Biochemist: How does a minibinder grip a surface that mixes greasy side chains with polar amides and backbone groups? That is the problem at this site on a PIN domain-containing protein from Nostocales.

The target is: MRAVIADTGPLYAAVDVDDQYHERSQAELQRINTENLIILVPFPIYLETYNLLLYRLGTEQAISFARQCIGAVHFVNPSQERYIAAVEKAARFPDQRITLCDAVTAILSEEMKLPVWTYDYHFDLMLVQVWR

The starting binder is: NYEEHLKVFNKKFPKSVSPIGRQFILQYLRKRIFLDPDGELDFNNPFLKQFKLTDEQKEVIKKMYDFMKKEYKKEEKEKQ

Folding the sequences together gives this model.
């Protein structure tokens, strides 16, 4: 199965027309469809994206995204074991502000051997493949 | 070809379905084909109903679905 693992940055940017990456995310989402790639969304990324949309754009936009995402993407729910490992991964970069959402996403990328769709250089620092 | 189908698809959804919504519809079609390659679209499915599609838009989506389904089945035969 050919897939990309989505991060919050591109998902948020695809919704928010005022985001600096809006045009880029729209082009990339079209490219994902043209290349027959499915989108895998870790549940922590789904929640983070919803919360950011809610905070910045309000309930209507956040709920609309949540409903559309459910039908369109494939979700991955990390195990407790993977969250425990995510804490240890983040701890390896004490001078960086690596979130647990990013760390668990990196672990999923490594385990599934799938690239991450992101605009965050932390994924490069964690030495995971970034989809470009 | 795919680009020509995509161009027609995009023309029918100028403002009633956002650009991200159009792309998510395409992801939905791909997901449906993967899960049930012989199945038909159900426009009463909650995912599709949320877009409040016109009859013309439903026809365009069905044409795109049939094209994508044909391409998927062709690719599956070539793997054997």
């Amino acid at each position: 199965m050919r897939a990309v693992i989505a991060d919050t940055g591109p998902l948020y940017a695809a919704v928010d027309v005022d985001d600096q990456y809006h045009e880029r995310s729209q082009a990339e989402l079209q490219r994902i469809n043209t290349e027959n790639l499915i989108i895998l969304v870790p549940f922590p990324i789904y929640l983070e994206t919803y919360n950011l949309l809610l905070y910045r754009l309000g309930t209507e936009q956040a709920i609309s995204f949540a409903r559309q995402c459910i039908g369109a993407v494939h979700f991955v729910n990390p195990s407790q074991e993977r969250y425990i490992a995510a804490v240890e991964k983040a701890a390896r970069f004490p001078d960086q502000r690596i979130t647990l959402c990013d760390a668990v996403t990196a672990i999923l990328s490594e385990e599934m051997k799938l690239p991450v769709w992101t605009y965050d250089y932390h994924f490069d620092l964690m030495l995971v493949q970034v989809w470009r | 070809n795919y680009e020509e189908h995509l161009k027609v698809f995009n023309k029918k959804f100028p403002k009633s379905v956002s650009p991200i919504g159009r792309q998510f519809i395409l992801q939905y079609l791909r997901k449906r084909i993967f899960l049930d390659p012989d199945g038909e679209l159900d426009f009463n499915n909650p995912f599709l109903k949320q877009f409040k599609l016109t009859d013309e838009q439903k026809e365009v989506i069905k044409k795109m679905y049939d094209f994508m389904k044909k391409e998927y089945k062709k690719e599956e035969k070539e793997k054997q």

Structural biologist: Every structure and binding effect here is computed, not measured. The binder's second helix lies across the site, flanked by its first and third.

Biochemist: What do the binder substitutions F34V and Q50E do?

Structural biologist: Predicted binding is about the same, so the starting design stays. Neither residue at 34 holds a steady contact. E50 still rests against target R67 but leaves Q68.

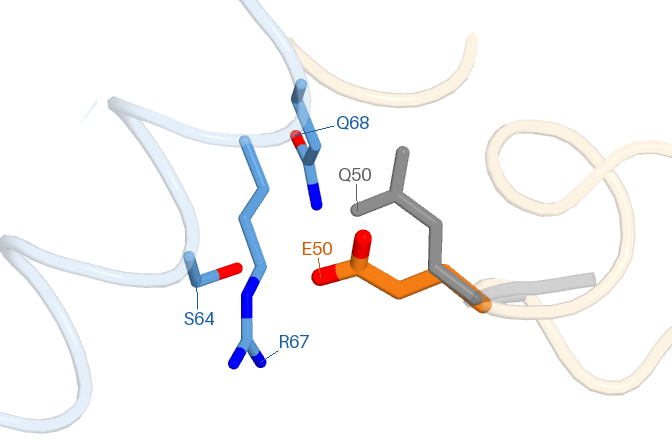
Q50E near target S64, R67 and Q68, with the old side chain gray, the new orange and target residues blue. Only one of the repeated predictions is pictured each time, with dashes for its possible hydrogen bonds; the discussion ignores those that don't recur across predictions.

Biochemist: And Q27W with R30Y?

Structural biologist: That is a far poorer predicted binder. Binder Q27 and R30 normally hydrogen-bond to target N33, N36 and the L37 backbone. Bulky rings probably cannot reproduce that network, though the mutant has no reliable placement to inspect.

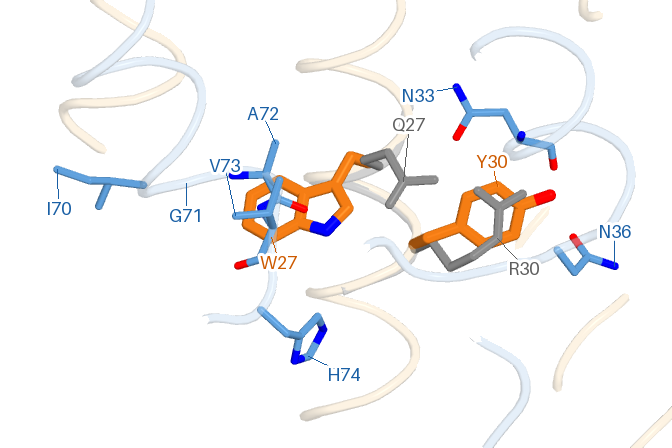
Q27W and R30Y, overlaid on the earlier pose, near target N33, N36 and A72.

Biochemist: What about F24D and R30S?

Structural biologist: Again predicted binding is far poorer, and the pose is uncertain. Binder F24 sits against target F65, Q68, C69 and A72, where burying a charge should be costly. Serine may also be too short for R30's hydrogen bonds.

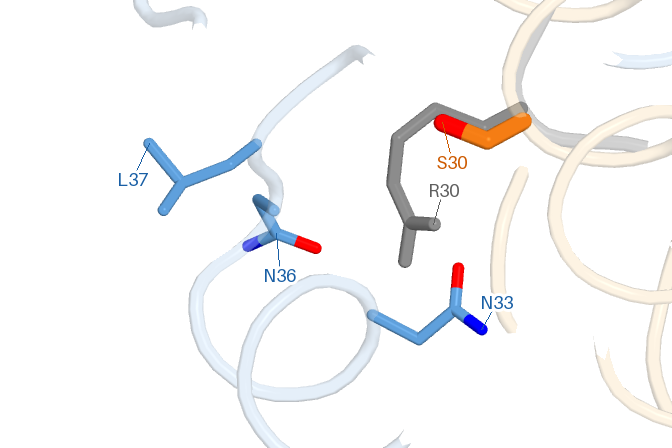
R30S, overlaid on the earlier pose, near target N33, N36 and L37.

Biochemist: Suppose we combine L26R, K31L, Q50S and F51Q.

Structural biologist: We get a poorer predicted binder, with no dependable pose. Leucine cannot make binder K31's hydrogen bond to the target V73 backbone, and the other substitutions may loosen packing on target N33, R67 and Q68.

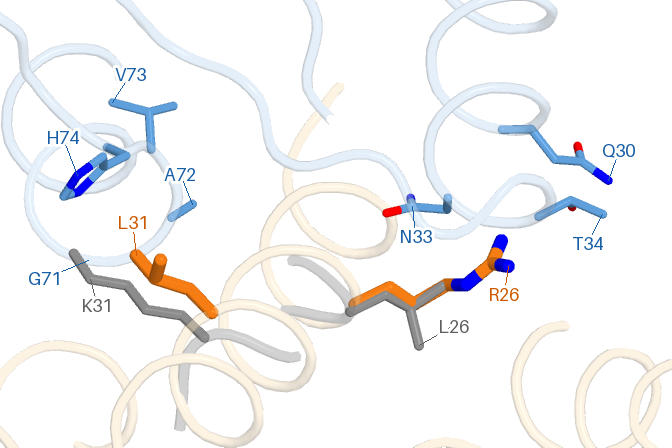
K31L and L26R near target N33, V73 and H74.

Biochemist: How about L26S, Q27F, F47N and Q50Y?

Structural biologist: This mutant is a far poorer predicted binder and cannot be placed with confidence. Phenylalanine lacks binder Q27's amide, while asparagine probably covers target Q68, G71 and A72 less well than binder F47.

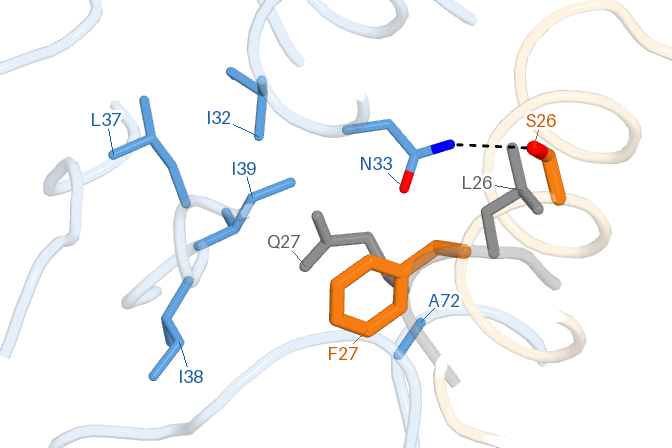
Q27F and L26S near target N33, L37 and I39.

Biochemist: And just K31T with F51S?

Structural biologist: Predicted binding is poorer. The new arrangement is unclear, but shorter side chains plausibly lose binder K31's reach to target V73 and H74, and F51's cover of target Q68.

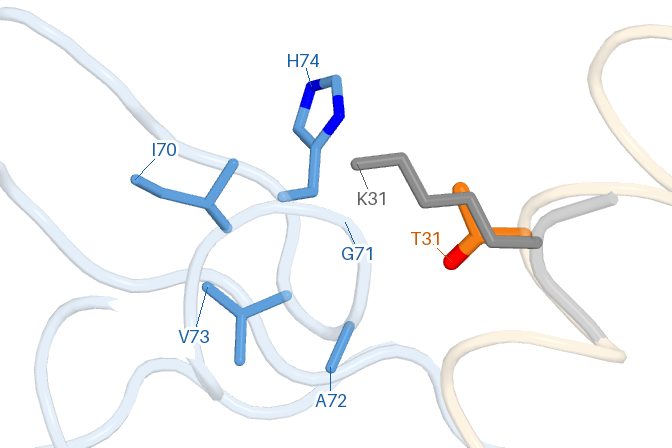
K31T near target A72, V73 and H74.

Biochemist: What happens with Y2F and L26I?

Structural biologist: They give a better predicted binder, now the best design so far. Binder F2 touches target N33 as well as T34, and I26 stays against N33. Binder E3 also meets target T34, and binder N10 hydrogen-bonds to target Q30, suggesting that the first helix settles closer.

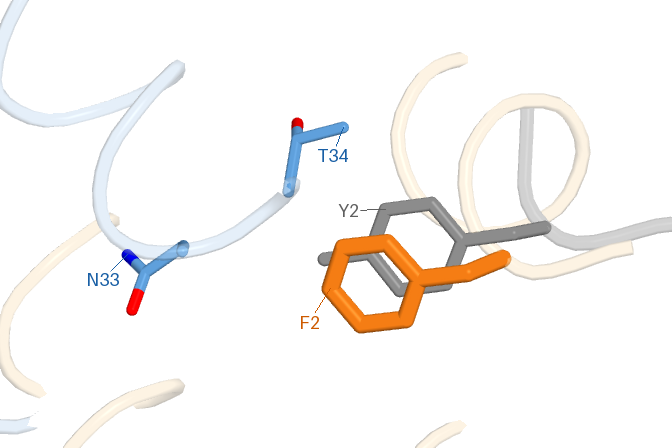
Y2F beside target N33 and T34.

Biochemist: On that background, L6K and I20V?

Structural biologist: The result is a poorer predicted binder. Position 6 trades packing on target Q30 for a hydrogen bond to T34, while binder F2 and E3 lose their contacts. V20 still meets target A14 and L29, so the first helix may be the trouble.

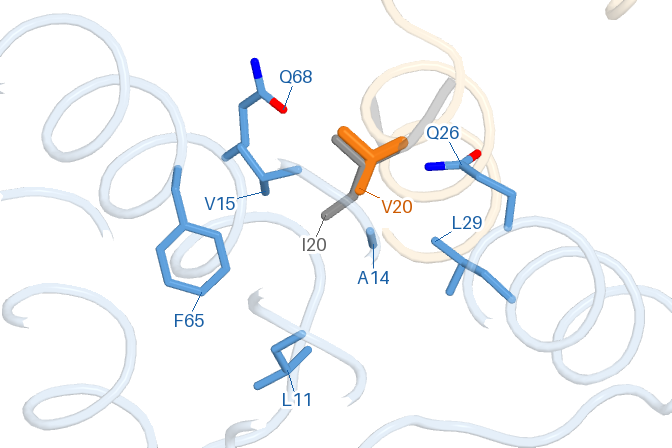
I20V among target A14, V15 and L29.

Biochemist: What of I20F, F24M, Y28F and K63E?

Structural biologist: This far better predicted binder becomes the best design so far. Binder F20 keeps target A14 and L29 and adds V15, F65 and Q68, apparently filling a largely hydrophobic pocket. M24 gives up target C69 and V73, F28 settles onto target A72, and E63 has no steady contact. Binder Q50 gains a hydrogen bond to the target R67 backbone. No substitution can be credited alone.

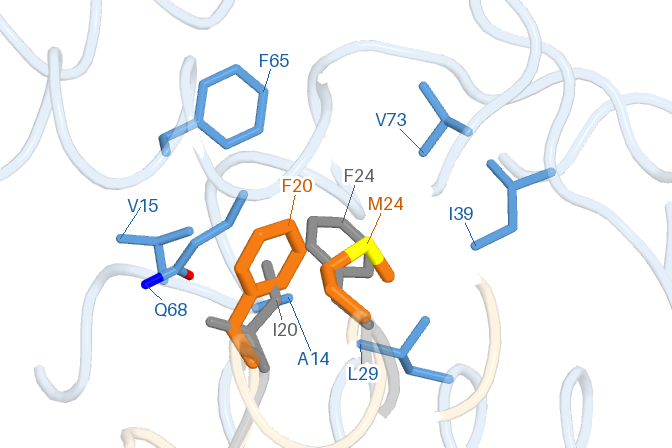
I20F and F24M among target V15, L29, F65 and Q68.

Biochemist: From there, E3N and S18H?

Structural biologist: Predicted binding is essentially unchanged, so neither is kept. N3 eases away from target T34, and H18, like serine, only grazes target Q68. Both positions look peripheral.

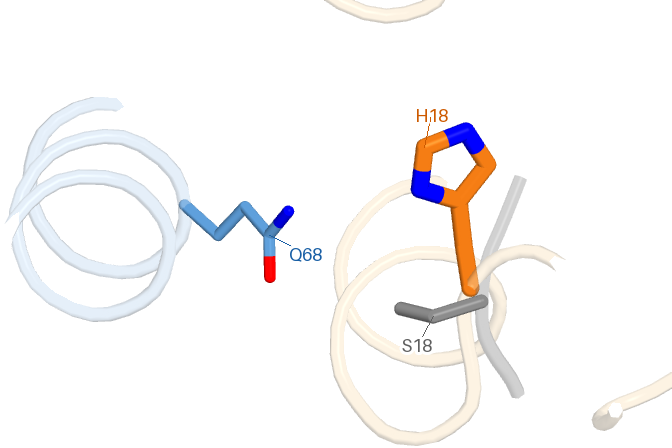
S18H beside target Q68.

Biochemist: Consider F20L, M24T, Q27Y and F28R.

Structural biologist: That makes a far poorer predicted binder, without a trustworthy pose. It shrinks the side chains facing target L29, removes the amide bonding to the target L37 and I39 backbone, and brings charge toward target A72. Any of these could contribute.

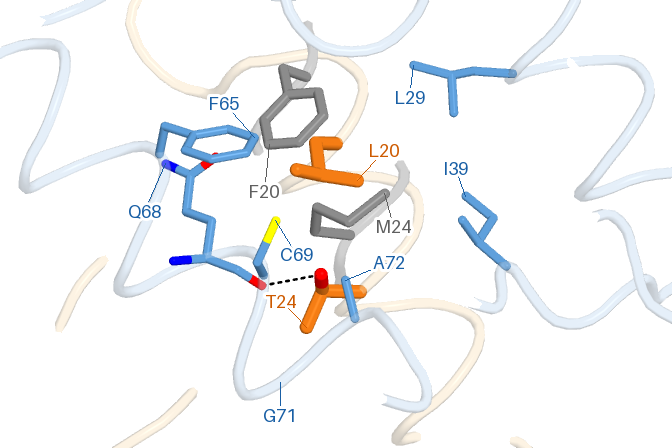
F20L and M24T near target L29, F65 and A72.

Biochemist: And P14K with F34I?

Structural biologist: It is a better predicted binder, and both carry forward in the best design so far. Binder position 34 shifts from target M1 to I38, and binder F20 adds target C69, although F2 leaves target N33. Position 14 has no steady contact either way, so contacts cannot explain any part it plays.

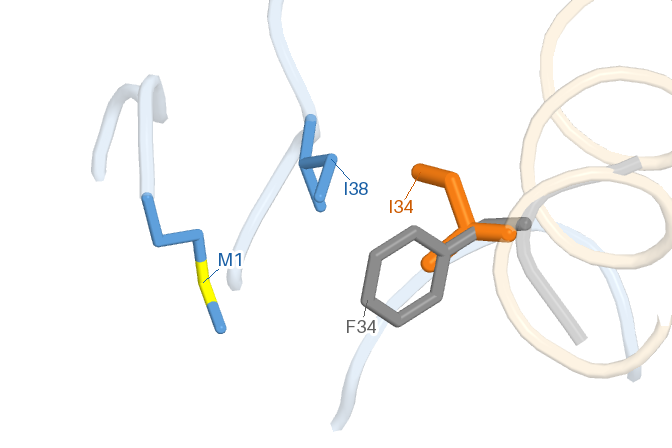
F34I near target M1 and I38.

Biochemist: What do P19Y and Q27N do?

Structural biologist: Predicted binding becomes far poorer. Y19 gains a hydrogen bond to the target Q26 backbone, but N27 loses those to target N33, L37 and I39, and binder Q23 loosens too. Asparagine is one carbon shorter, so its amide probably falls short.

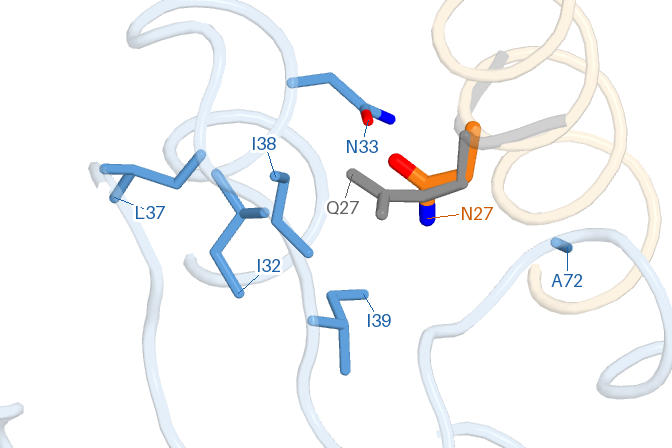
Q27N near target N33, L37 and I39.

Biochemist: How do F20D, R30M, F51R and E75N fare?

Structural biologist: They yield a far poorer predicted binder whose placement is uncertain. Aspartate would put charge in the greasy pocket, methionine cannot keep binder R30's hydrogen bond to target N36, and arginine replaces the ring on target Q68. Binder E75 hardly meets the target anyway.

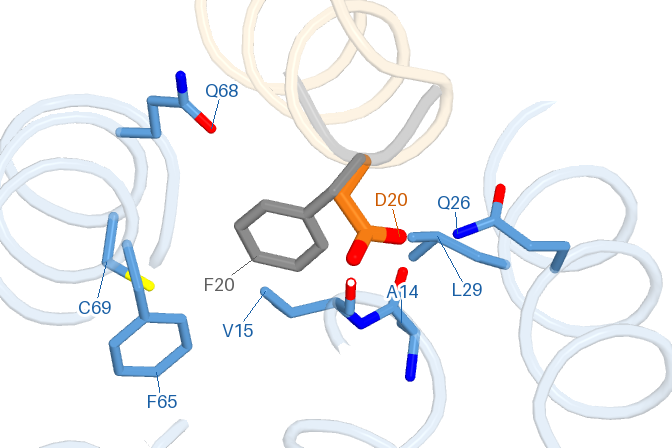
F20D, overlaid on the earlier pose, among target A14, L29 and F65.

Biochemist: What about F20L with M24F?

Structural biologist: That too is a far poorer predicted binder. L20 only brushes the pocket, and although F24 reaches target C69 and V73, binder F28 and Q50 lose target A72 and R67 respectively. A ring at 24 apparently cannot replace one at 20.

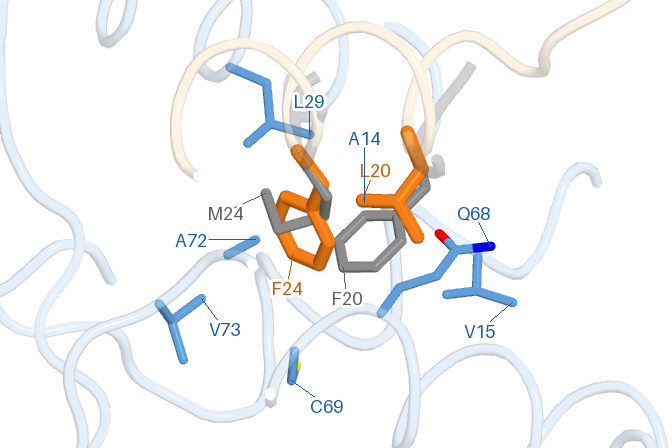
F20L and M24F among target L29, Q68, C69 and V73.

Biochemist: And F20W with Q50R?

Structural biologist: Predicted binding is poorer. W20 still occupies the pocket, adding target L11 and a hydrogen bond to Q68. R50 loses the backbone hydrogen bond and puts positive charge beside target R67. Repulsion is a plausible cause, but tryptophan's bulk cannot be excluded.

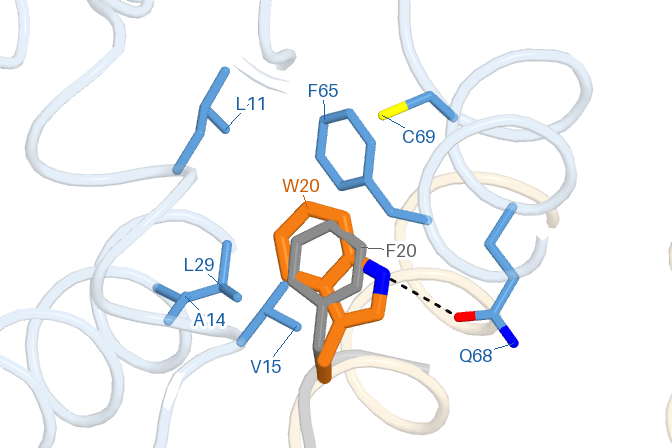
F20W among target L11, F65 and Q68.

Biochemist: Take S18L, F20G, I26R and R30K.

Structural biologist: The mutant is a far poorer predicted binder. R26 and K30 retain contacts with target N33 and N36 respectively, and L18 only skims the surface. G20 makes a backbone hydrogen bond to target Q26 but leaves the pocket empty, probably the main loss.

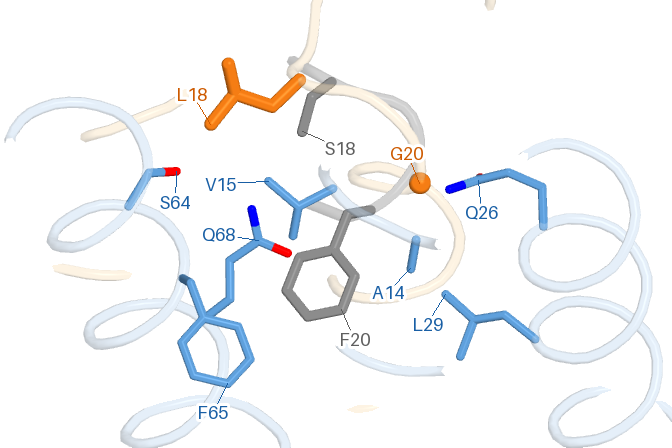
F20G and S18L near target Q26, L29, S64 and Q68.

Biochemist: What about F20S and I26H?

Structural biologist: Predicted binding is far poorer here as well. H26 stays on target N33, but small, polar S20 loses the pocket contacts, the likelier cause. Binder Q50 and F51 also let go of target R67 and Q68 respectively.

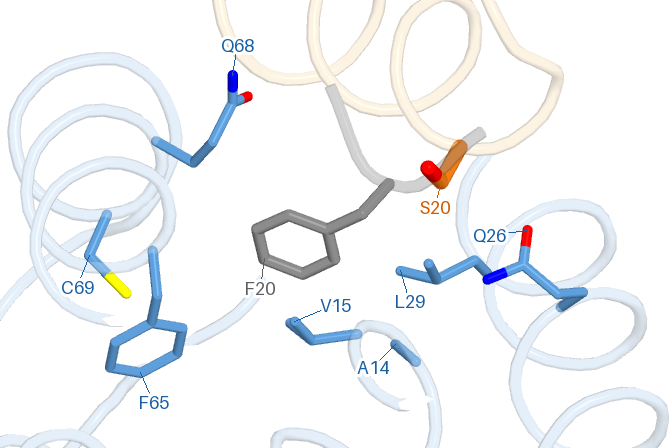
F20S near target A14, Q26, L29 and F65.

Biochemist: Which design is best overall?

Structural biologist: The one carrying Y2F, P14K, I20F, F24M, L26I, Y28F, F34I and K63E. It is a far better predicted binder than the start, with a confidently modelled interface.

Its sequence is: NFEEHLKVFNKKFKKSVSPFGRQMIIQFLRKRIILDPDGELDFNNPFLKQFKLTDEQKEVIKEMYDFMKKEYKKEEKEKQ

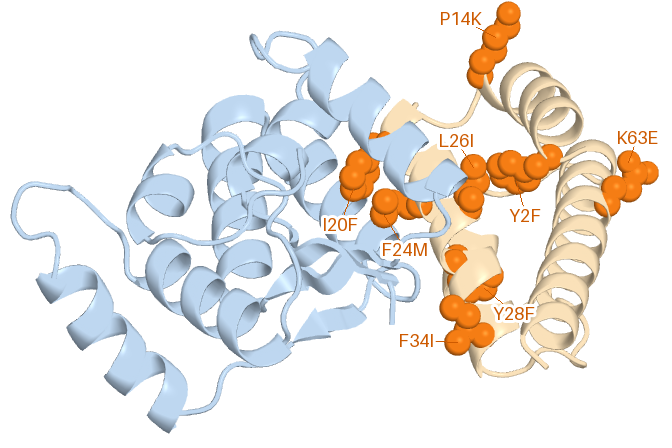
The final complex, with the target pale blue, the binder pale orange and side chains that differ from the start as orange spheres.

Biochemist: So what does this target want from a binder?

Structural biologist: The substitutions all come in groups, so individual roles are inferred. The predictions favor phenylalanine at binder position 20, in the pocket around target A14, V15, L29 and F65, with nonpolar side chains at binder 24, 28 and 34. They also favor glutamine at 27, long enough to reach the target L37 and I39 backbone, supported by hydrogen bonds from binder Q23, R30 and K31 to target N33, N36 and V73. On the flanks, binder F2 and I26 cover target T34 and N33, binder F47 and F51 cover target Q68, and neutral Q50 bonds to the target R67 backbone. The predictions argue against small or charged residues at 20, shorter or aromatic ones at 27, negative charge at 24 and, more tentatively, positive charge beside target R67.